# A nanobody against a Sel1 repeat protein from Jiella

How does a binder cover a greasy patch while satisfying the polar groups around it? Our site, on a Sel1 repeat family protein from Jiella, is mostly helical and mixes aliphatic and aromatic side chains with acids, an arginine and a glutamine. Burying hydrocarbon is favorable, but burying a charge without a partner is costly.

Target sequence: MDIQGFLASVENGGAYVEADLLVDLGMRAALGRDGGVDLVSAHMYFNLADRKGAAGAAVYRQDVAQQMTRAEIVQALKAARHWLSLH

Starting nanobody: QVQLVETGGGLVQPGGSLKLSCAASGSTSGINLMGWYRQAPGKQRELVATMLSRIIEDSEDSVKGRFTISRDNAKNTVYLQMNSLKPEDTAVYYCNALVRGSGYYDYWGQGTQVTVSS

Here is the predicted structure of the unmutated complex.
């Protein structure tokens, strides 16, 4: 499933598959697979995955955070909060 | 400015192993991703494996299970352990560092030849 299909699935509440897919989205963002490195999105996805119980997601989030500014981390936390308000 | 120097290439028989190393020097504090690309004659340069800093990494499907990327951040060095080598792995292997400043900038090593042949 591509990123577009995953996002549509998340909107429809595929919760347990979502945790693994959120980790995959975080990995793609951190490694620049989909148009360049995006640490803010990576942090957001790993945060959301962690909240859904994906083992290891917090460690991935911390790995990304080591390269982020404080402002970027705040931005990522706001993005995760916004995501949760929509779903 | 970042300089990258690859070592560890060579001639190896099918099924053999090699370990590539790439040391980064210069302004290394901004290094984001480090990784390996390869280019076989007549083909486009293709990604082999990349790694963020500690545990976030990925590799191309064709090398999964055979190649392992690792980093020693204290030495600003990235490694590629290549096992179960096949003739189709023959290529020049290039180290890459993605460096974060006002944007993201790629730096490349000179490349090291890997030849897998009987």
């Amino acid at each position: 499933m591509d990123i577009q299909g995953f996002l549509a699935s998340v909107e429809n509440g595929g919760a347990y598959v979502e945790a693994d897919l959120l980790v995959d989205l975080g990995m793609r963002a951190a490694l620049g697979r989909d148009g360049g490195v995006d640490l803010v999105s990576a942090h957001m996805y790993f945060n959301l995955a962690d909240r859904k119980g994906a083992a290891g997601a917090a460690v991935y989030r911390q790995d990304v955070a080591q390269q982020m500014t404080r402002a970027e981390i705040v931005q990522a936390l706001k993005a995760a909060r916004h995501w949760l308000s929509l779903h | 400015q970042v300089q990258l120097v690859e070592t560890g290439g060579g001639l190896v028989q099918p099924g053999g192993s090699l370990k590539l190393s790439c040391a980064a020097s210069g302004s290394t504090s901004g290094i984001n991703l480090m990784g390996w690309y390869r280019q076989a004659p007549g083909k486009q340069r293709e990604l082999v494996a990349t790694m963020l800093s500690r545990i976030i990494e990925d590799s191309e499907d064709s090398v999964k299970g055979r190649f392992t990327i690792s980093r020693d951040n204290a030495k600003n060095t990235v490694y590629l352990q290549m096992n179960s080598l096949k003739p189709e792995d023959t290529a020049v292997y290039y180290c890459n560092a993605l460096v974060r400043g006002s944007g993201y900038y790629d730096y490349w090593g000179q490349g090291t030849q890997v030849t897998v042949s009987s």

Numbering runs sequentially along each chain, with no antibody scheme. However believable they look, all structures and binding effects here are computed, not measured. Each design is compared with the template, the best design so far.

## The CDR2 contacts and CDR1

After I56R, does the binder bind the target more or less avidly? Far less avidly, the prediction says. The binder's Ile56, in CDR2, nestles among the target's Met27, Ala30, Leu31, Phe46 and Tyr60, and meets Asp63 with a backbone hydrogen bond. With arginine, no reliable complex emerges, probably because a long, charged side chain suits this hydrophobic pocket poorly.

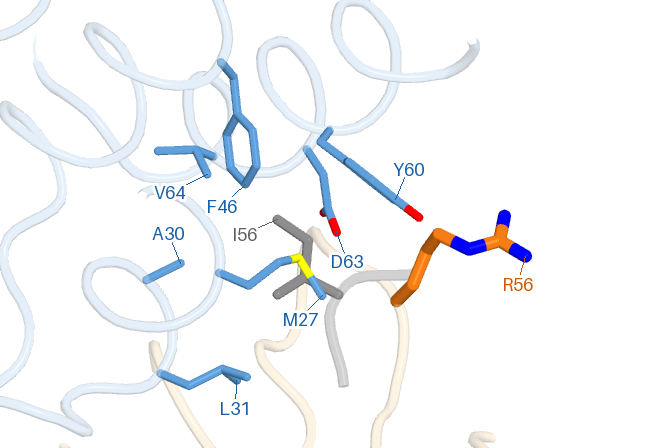
I56R overlaid on the template's pose near Met27, Leu31, Phe46 and Tyr60, with the old side chain gray, the new one orange and target residues blue. Only one of the repeated predictions is pictured each time, with dashes for its possible hydrogen bonds; the discussion ignores those that don't recur across predictions.

Does the N32L variant lose affinity for the target? Yes, a large loss is predicted. Asn32, in CDR1, hydrogen-bonds to the target's Gln67 through both side chain and backbone. Leucine cannot supply the side-chain bond, which this template may depend on, and the variant finds no convincing placement.

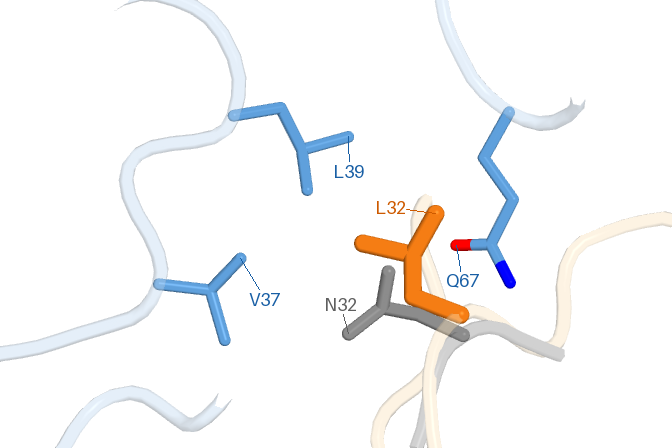
N32L overlaid on the template's pose near Val37, Leu39 and Gln67.

Is binding enhanced by D58E? No, it is predicted to be greatly diminished. Asp58, in CDR2, forms a salt bridge with Arg33 on a target loop. Glutamate keeps the charge, yet the complex becomes uncertain, so the extra methylene may put the carboxylate in an awkward spot.

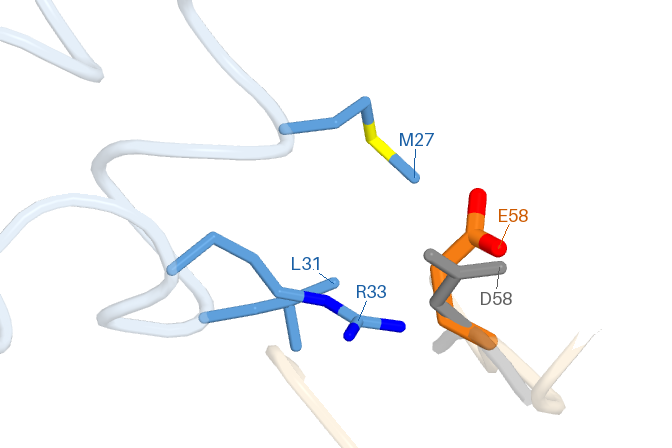
D58E overlaid on the template's pose near Met27, Leu31 and Arg33.

Does S53M+R54W compromise binding? Yes, severely, in the model. Both CDR2 residues hydrogen-bond to the target's Asp63, Arg54 through its backbone. Two bulky hydrophobic groups may be poor neighbors for that carboxylate, but with no dependable structure we cannot apportion blame.

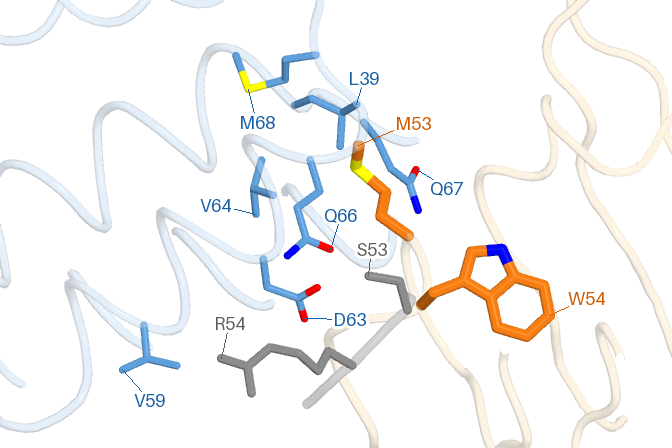
S53M+R54W overlaid on the template's pose near Asp63, Val64 and Gln67.

Is this binder improved by L33G+R54E? It appears not; predicted binding worsens. Leu33, in CDR1, lies against the target's Leu31 and Val37, while Arg54 has its backbone bond to Asp63. Neither replacement keeps a stable contact. The backbone bonds from binder Asn32 to Gln67 and Ile55 to Asp63 also go, as does Leu52's contact with Val64. Lost hydrophobic surface and a new acid near Asp63 could each contribute.

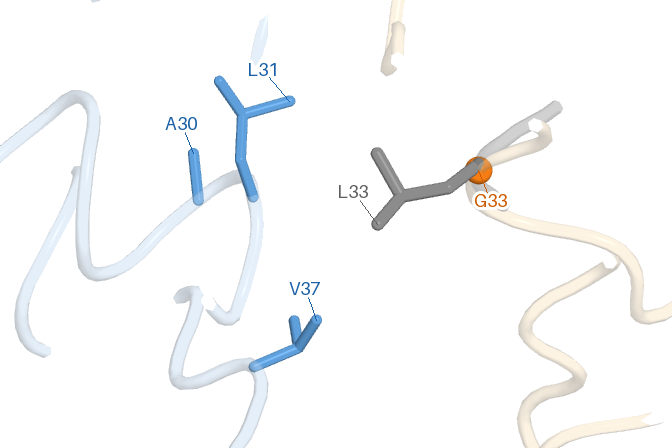
The L33G mutation beside Ala30, Leu31 and Val37.

With L52H, is binding more or less avid? Much less, by the calculation. Leu52, in CDR2, rests against the target's Asp63, Val64 and Gln67. Histidine yields no trustworthy complex, perhaps because a flat, polar ring cannot fill the same space.

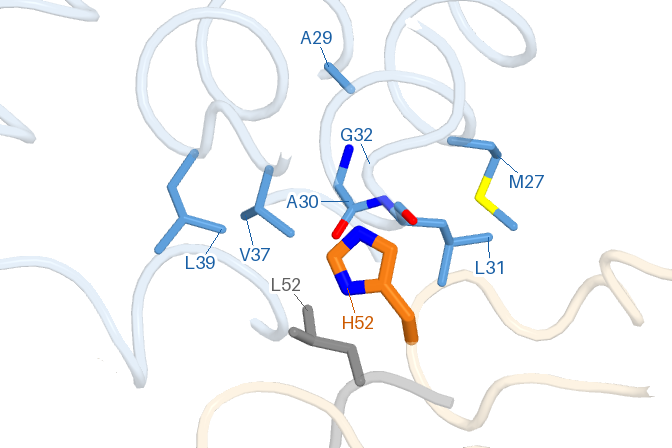
L52H overlaid on the template's pose near Leu31, Val37 and Leu39.

Does I55S cost affinity? No, it is predicted to gain affinity. Ile55, in CDR2, touches the target's Val59, Tyr60 and Asp63, with a backbone bond to the last; serine keeps only Tyr60. The binder's Ser53 settles against Asp63, but Asn32 and Arg54 lose their backbone bonds and Ile56 leaves Ala30. These contacts hardly explain a gain, though a smaller side chain may let the loop sit more comfortably. I55S enters the template.

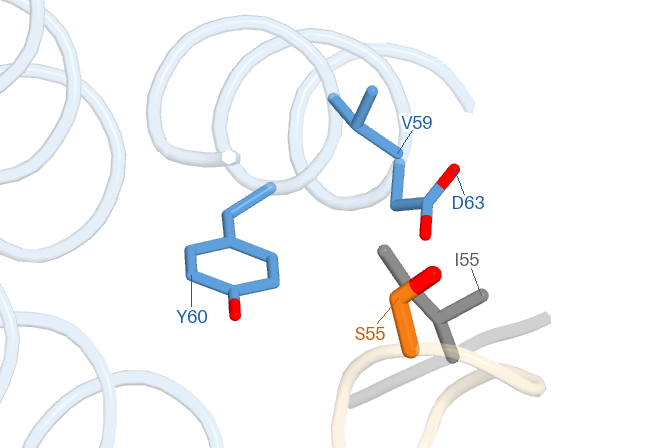
I55S beside Val59, Tyr60 and Asp63.

## The periphery and the hydrophobic pocket

Is binding enhanced by D58E in this new template? No, the modelled binding falls sharply. Here Asp58 only grazes the target's Leu31 and Arg33, yet glutamate again leaves the complex unresolved. A broken salt bridge therefore cannot be the whole story; the longer side chain may simply fit badly.

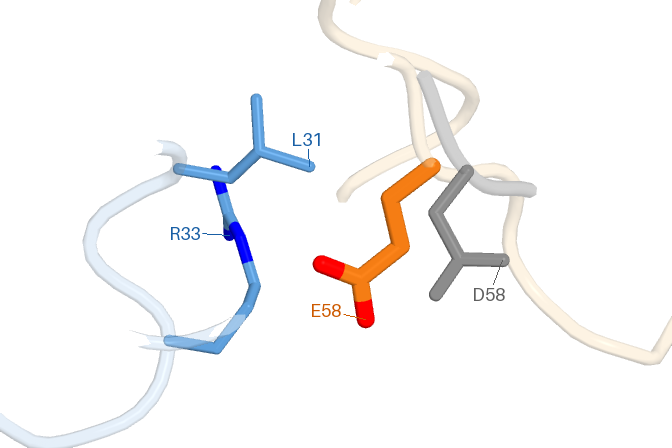
D58E beside Leu31 and Arg33.

Does E57Q+D106Q compromise binding? It doesn't; it is predicted to strengthen it greatly. Position 57, in CDR2, just brushes the target's Leu31 before and after, and position 106, in CDR3, makes no lasting contact either way. The binder's Thr50 does gain contact with Leu31. Removing two negative charges might ease the approach to a site bearing Asp63 and Glu72, but the contacts explain little, and neither mutation can be credited alone. Both are carried forward.

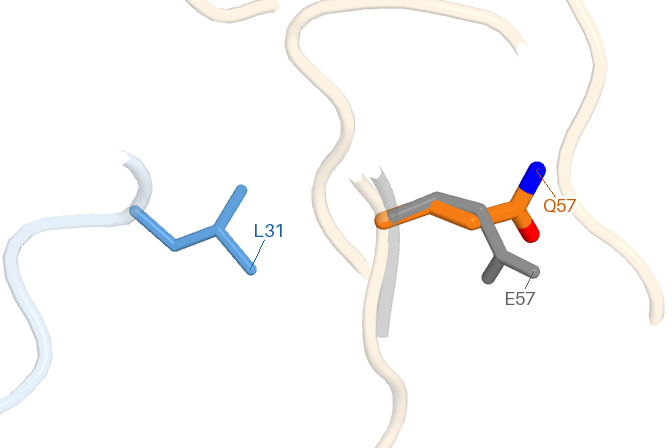
The E57Q mutation beside Leu31.

Is the binder improved by S55L+I56Y? It appears not; predicted binding is far worse. Ser55 touches the target's Tyr60, and Ile56 sits among Met27, Leu31, Phe46 and Tyr60. Enlarging both gives no credible arrangement. Crowding is plausible, from either side chain or both.

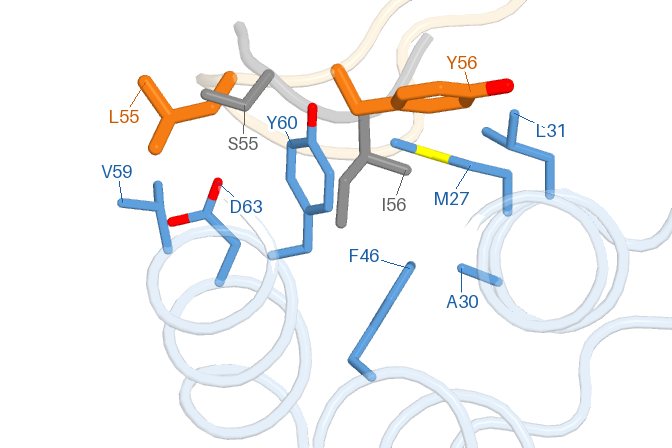
S55L+I56Y overlaid on the template's pose near Met27, Phe46, Val59 and Tyr60.

After N32S+I56Y, does the binder hold on more or less avidly? Much less avidly, the model suggests. The mutations replace Asn32, hydrogen-bonded to the target's Gln67, and the pocket-filling Ile56, and no reliable complex remains. Tyr56 is shared with the previous design, which casts suspicion on its bulk without clearing Ser32.

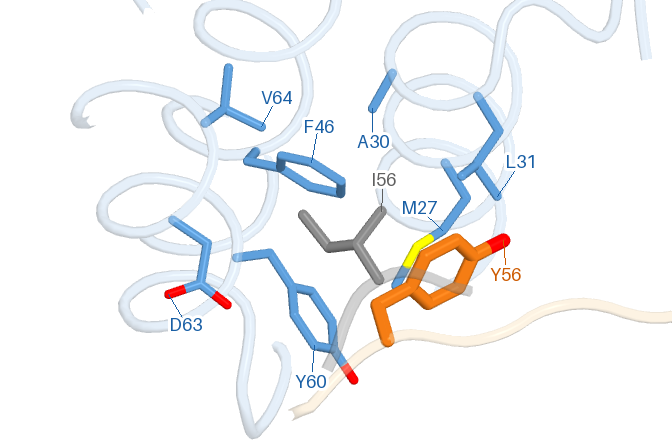
I56Y overlaid on the template's pose near Met27, Leu31, Phe46 and Tyr60.

## CDR3 and the surface from Gln67 to Tyr60

Does the N32T+R100Y variant lose affinity? No, predicted affinity is roughly preserved. Arg100, in CDR3, touches the target's Leu39, hydrogen-bonds to the Gln67 backbone and forms a salt bridge with Glu72. Tyrosine instead lies against Val37 and Leu39 and bonds to the Leu39 backbone. Thr32 touches Gln67 without asparagine's hydrogen bond. Elsewhere, the binder's Tyr104 gains a bond to the Val37 backbone, Leu52 shifts from Val64 to Asp63, and Thr50 leaves Leu31. Gains seem to offset losses, and the template stays.

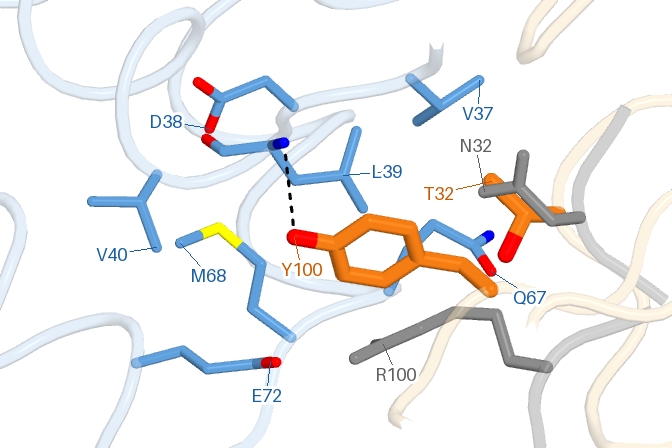
N32T+R100Y beside Val37, Leu39, Gln67 and Glu72.

Is binding enhanced by R100Q? No, a steep decline is predicted. Glutamine only skims the target's Gln67 and Glu72, giving up arginine's salt bridge, its bond to the Gln67 backbone and its contact with Leu39. Unlike tyrosine, it seems to offer nothing in exchange.

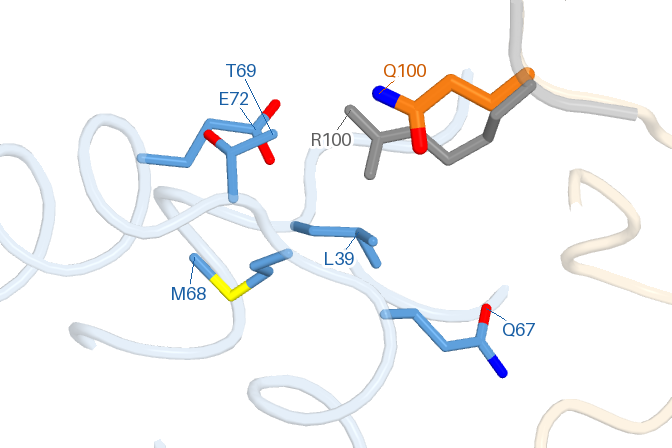
R100Q beside Leu39, Gln67 and Glu72.

Does S55V compromise binding? Yes, the computed binding is weaker. Serine and valine both touch the target's Tyr60, so the contacts give no reason. Since isoleucine also trails serine, this position may disfavor branched hydrophobic side chains.

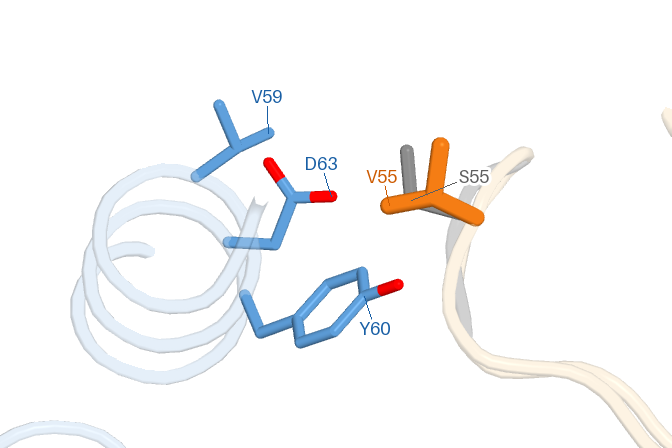
S55V beside Val59, Tyr60 and Asp63.

Is the binder improved by I56W? It appears not; the prediction is far worse. Replacing the isoleucine that meets the target's Met27, Leu31, Phe46 and Tyr60 leaves no well-defined complex. Tryptophan is hydrophobic, so size and shape are the likely trouble, consistent with the arginine and tyrosine designs.

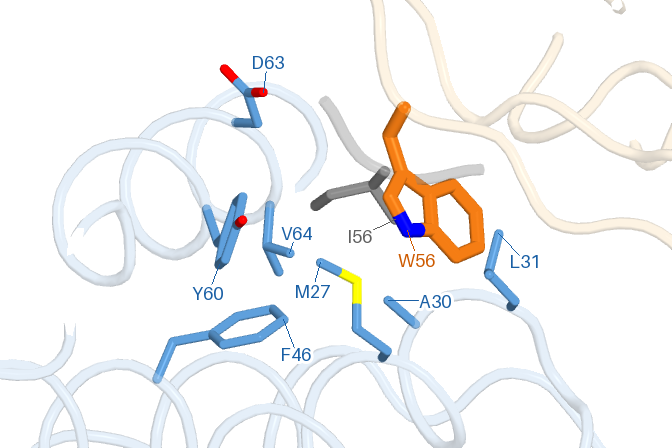
I56W overlaid on the template's pose near Met27, Leu31, Phe46 and Tyr60.

With N32L in the present template, is binding more or less avid? More avid, according to the prediction. Asn32 offers a hydrogen bond to the target's Gln67, whereas leucine lies against Gln67 and reaches Val37 and Leu39, although the binder's Leu52 loses Val64. Why the reversal from the starting design? The template now carries I55S+E57Q+D106Q, and Asn32 has already lost its backbone bond, so trading what remains for hydrophobic contact may now pay. The mutation is kept.

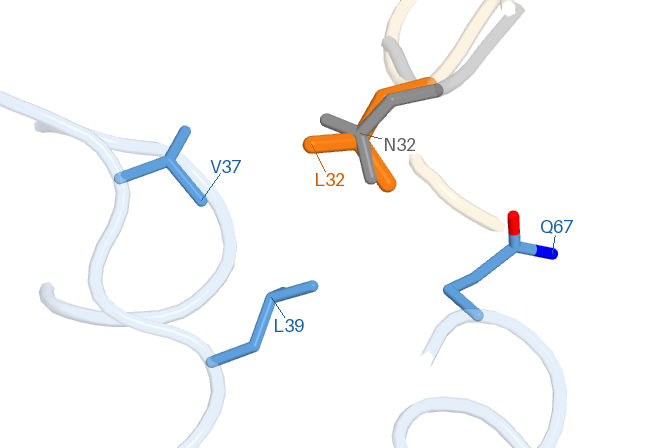
N32L beside Val37, Leu39 and Gln67.

## The whole interface

The best design is N32L+I55S+E57Q+D106Q. It is predicted to bind far better than the starting nanobody, with a confidently modelled interface.

Final sequence: QVQLVETGGGLVQPGGSLKLSCAASGSTSGILLMGWYRQAPGKQRELVATMLSRSIQDSEDSVKGRFTISRDNAKNTVYLQMNSLKPEDTAVYYCNALVRGSGYYQYWGQGTQVTVSS

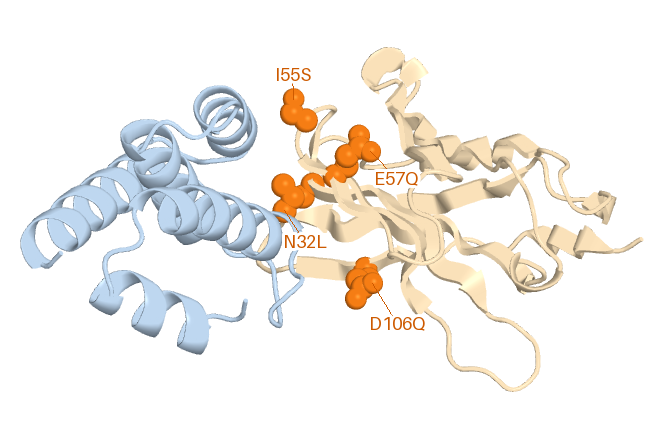
The final complex, with the target pale blue, the binder pale orange and the side chains that differ from the start as orange spheres.

So what does this target want? The predictions favor a compact aliphatic residue, Ile56, in the pocket of Met27, Leu31, Phe46 and Tyr60, with a small serine next door at binder position 55. They favor hydrophobic cover for the target's Val37, supplied by Leu33, Leu98, Tyr104 and, once the other mutations are present, Leu32.

Polar partners complete the modelled interface: the binder's Ser53 for the target's Asp63, Asp58 for Arg33, and Arg100 for Glu72 and the Gln67 backbone. Tyrosine can stand in at 100, at least alongside Thr32. Neutral glutamines are favored as a pair at 57 and 106.

The predictions argue against arginine or large rings at 56, branched hydrophobic residues at 55, histidine at 52, glutamate at 58 and glutamine at 100, and against the pairs S53M+R54W and L33G+R54E. Position 32 adds a caution: a mutation's predicted effect can reverse when the rest of the binder changes.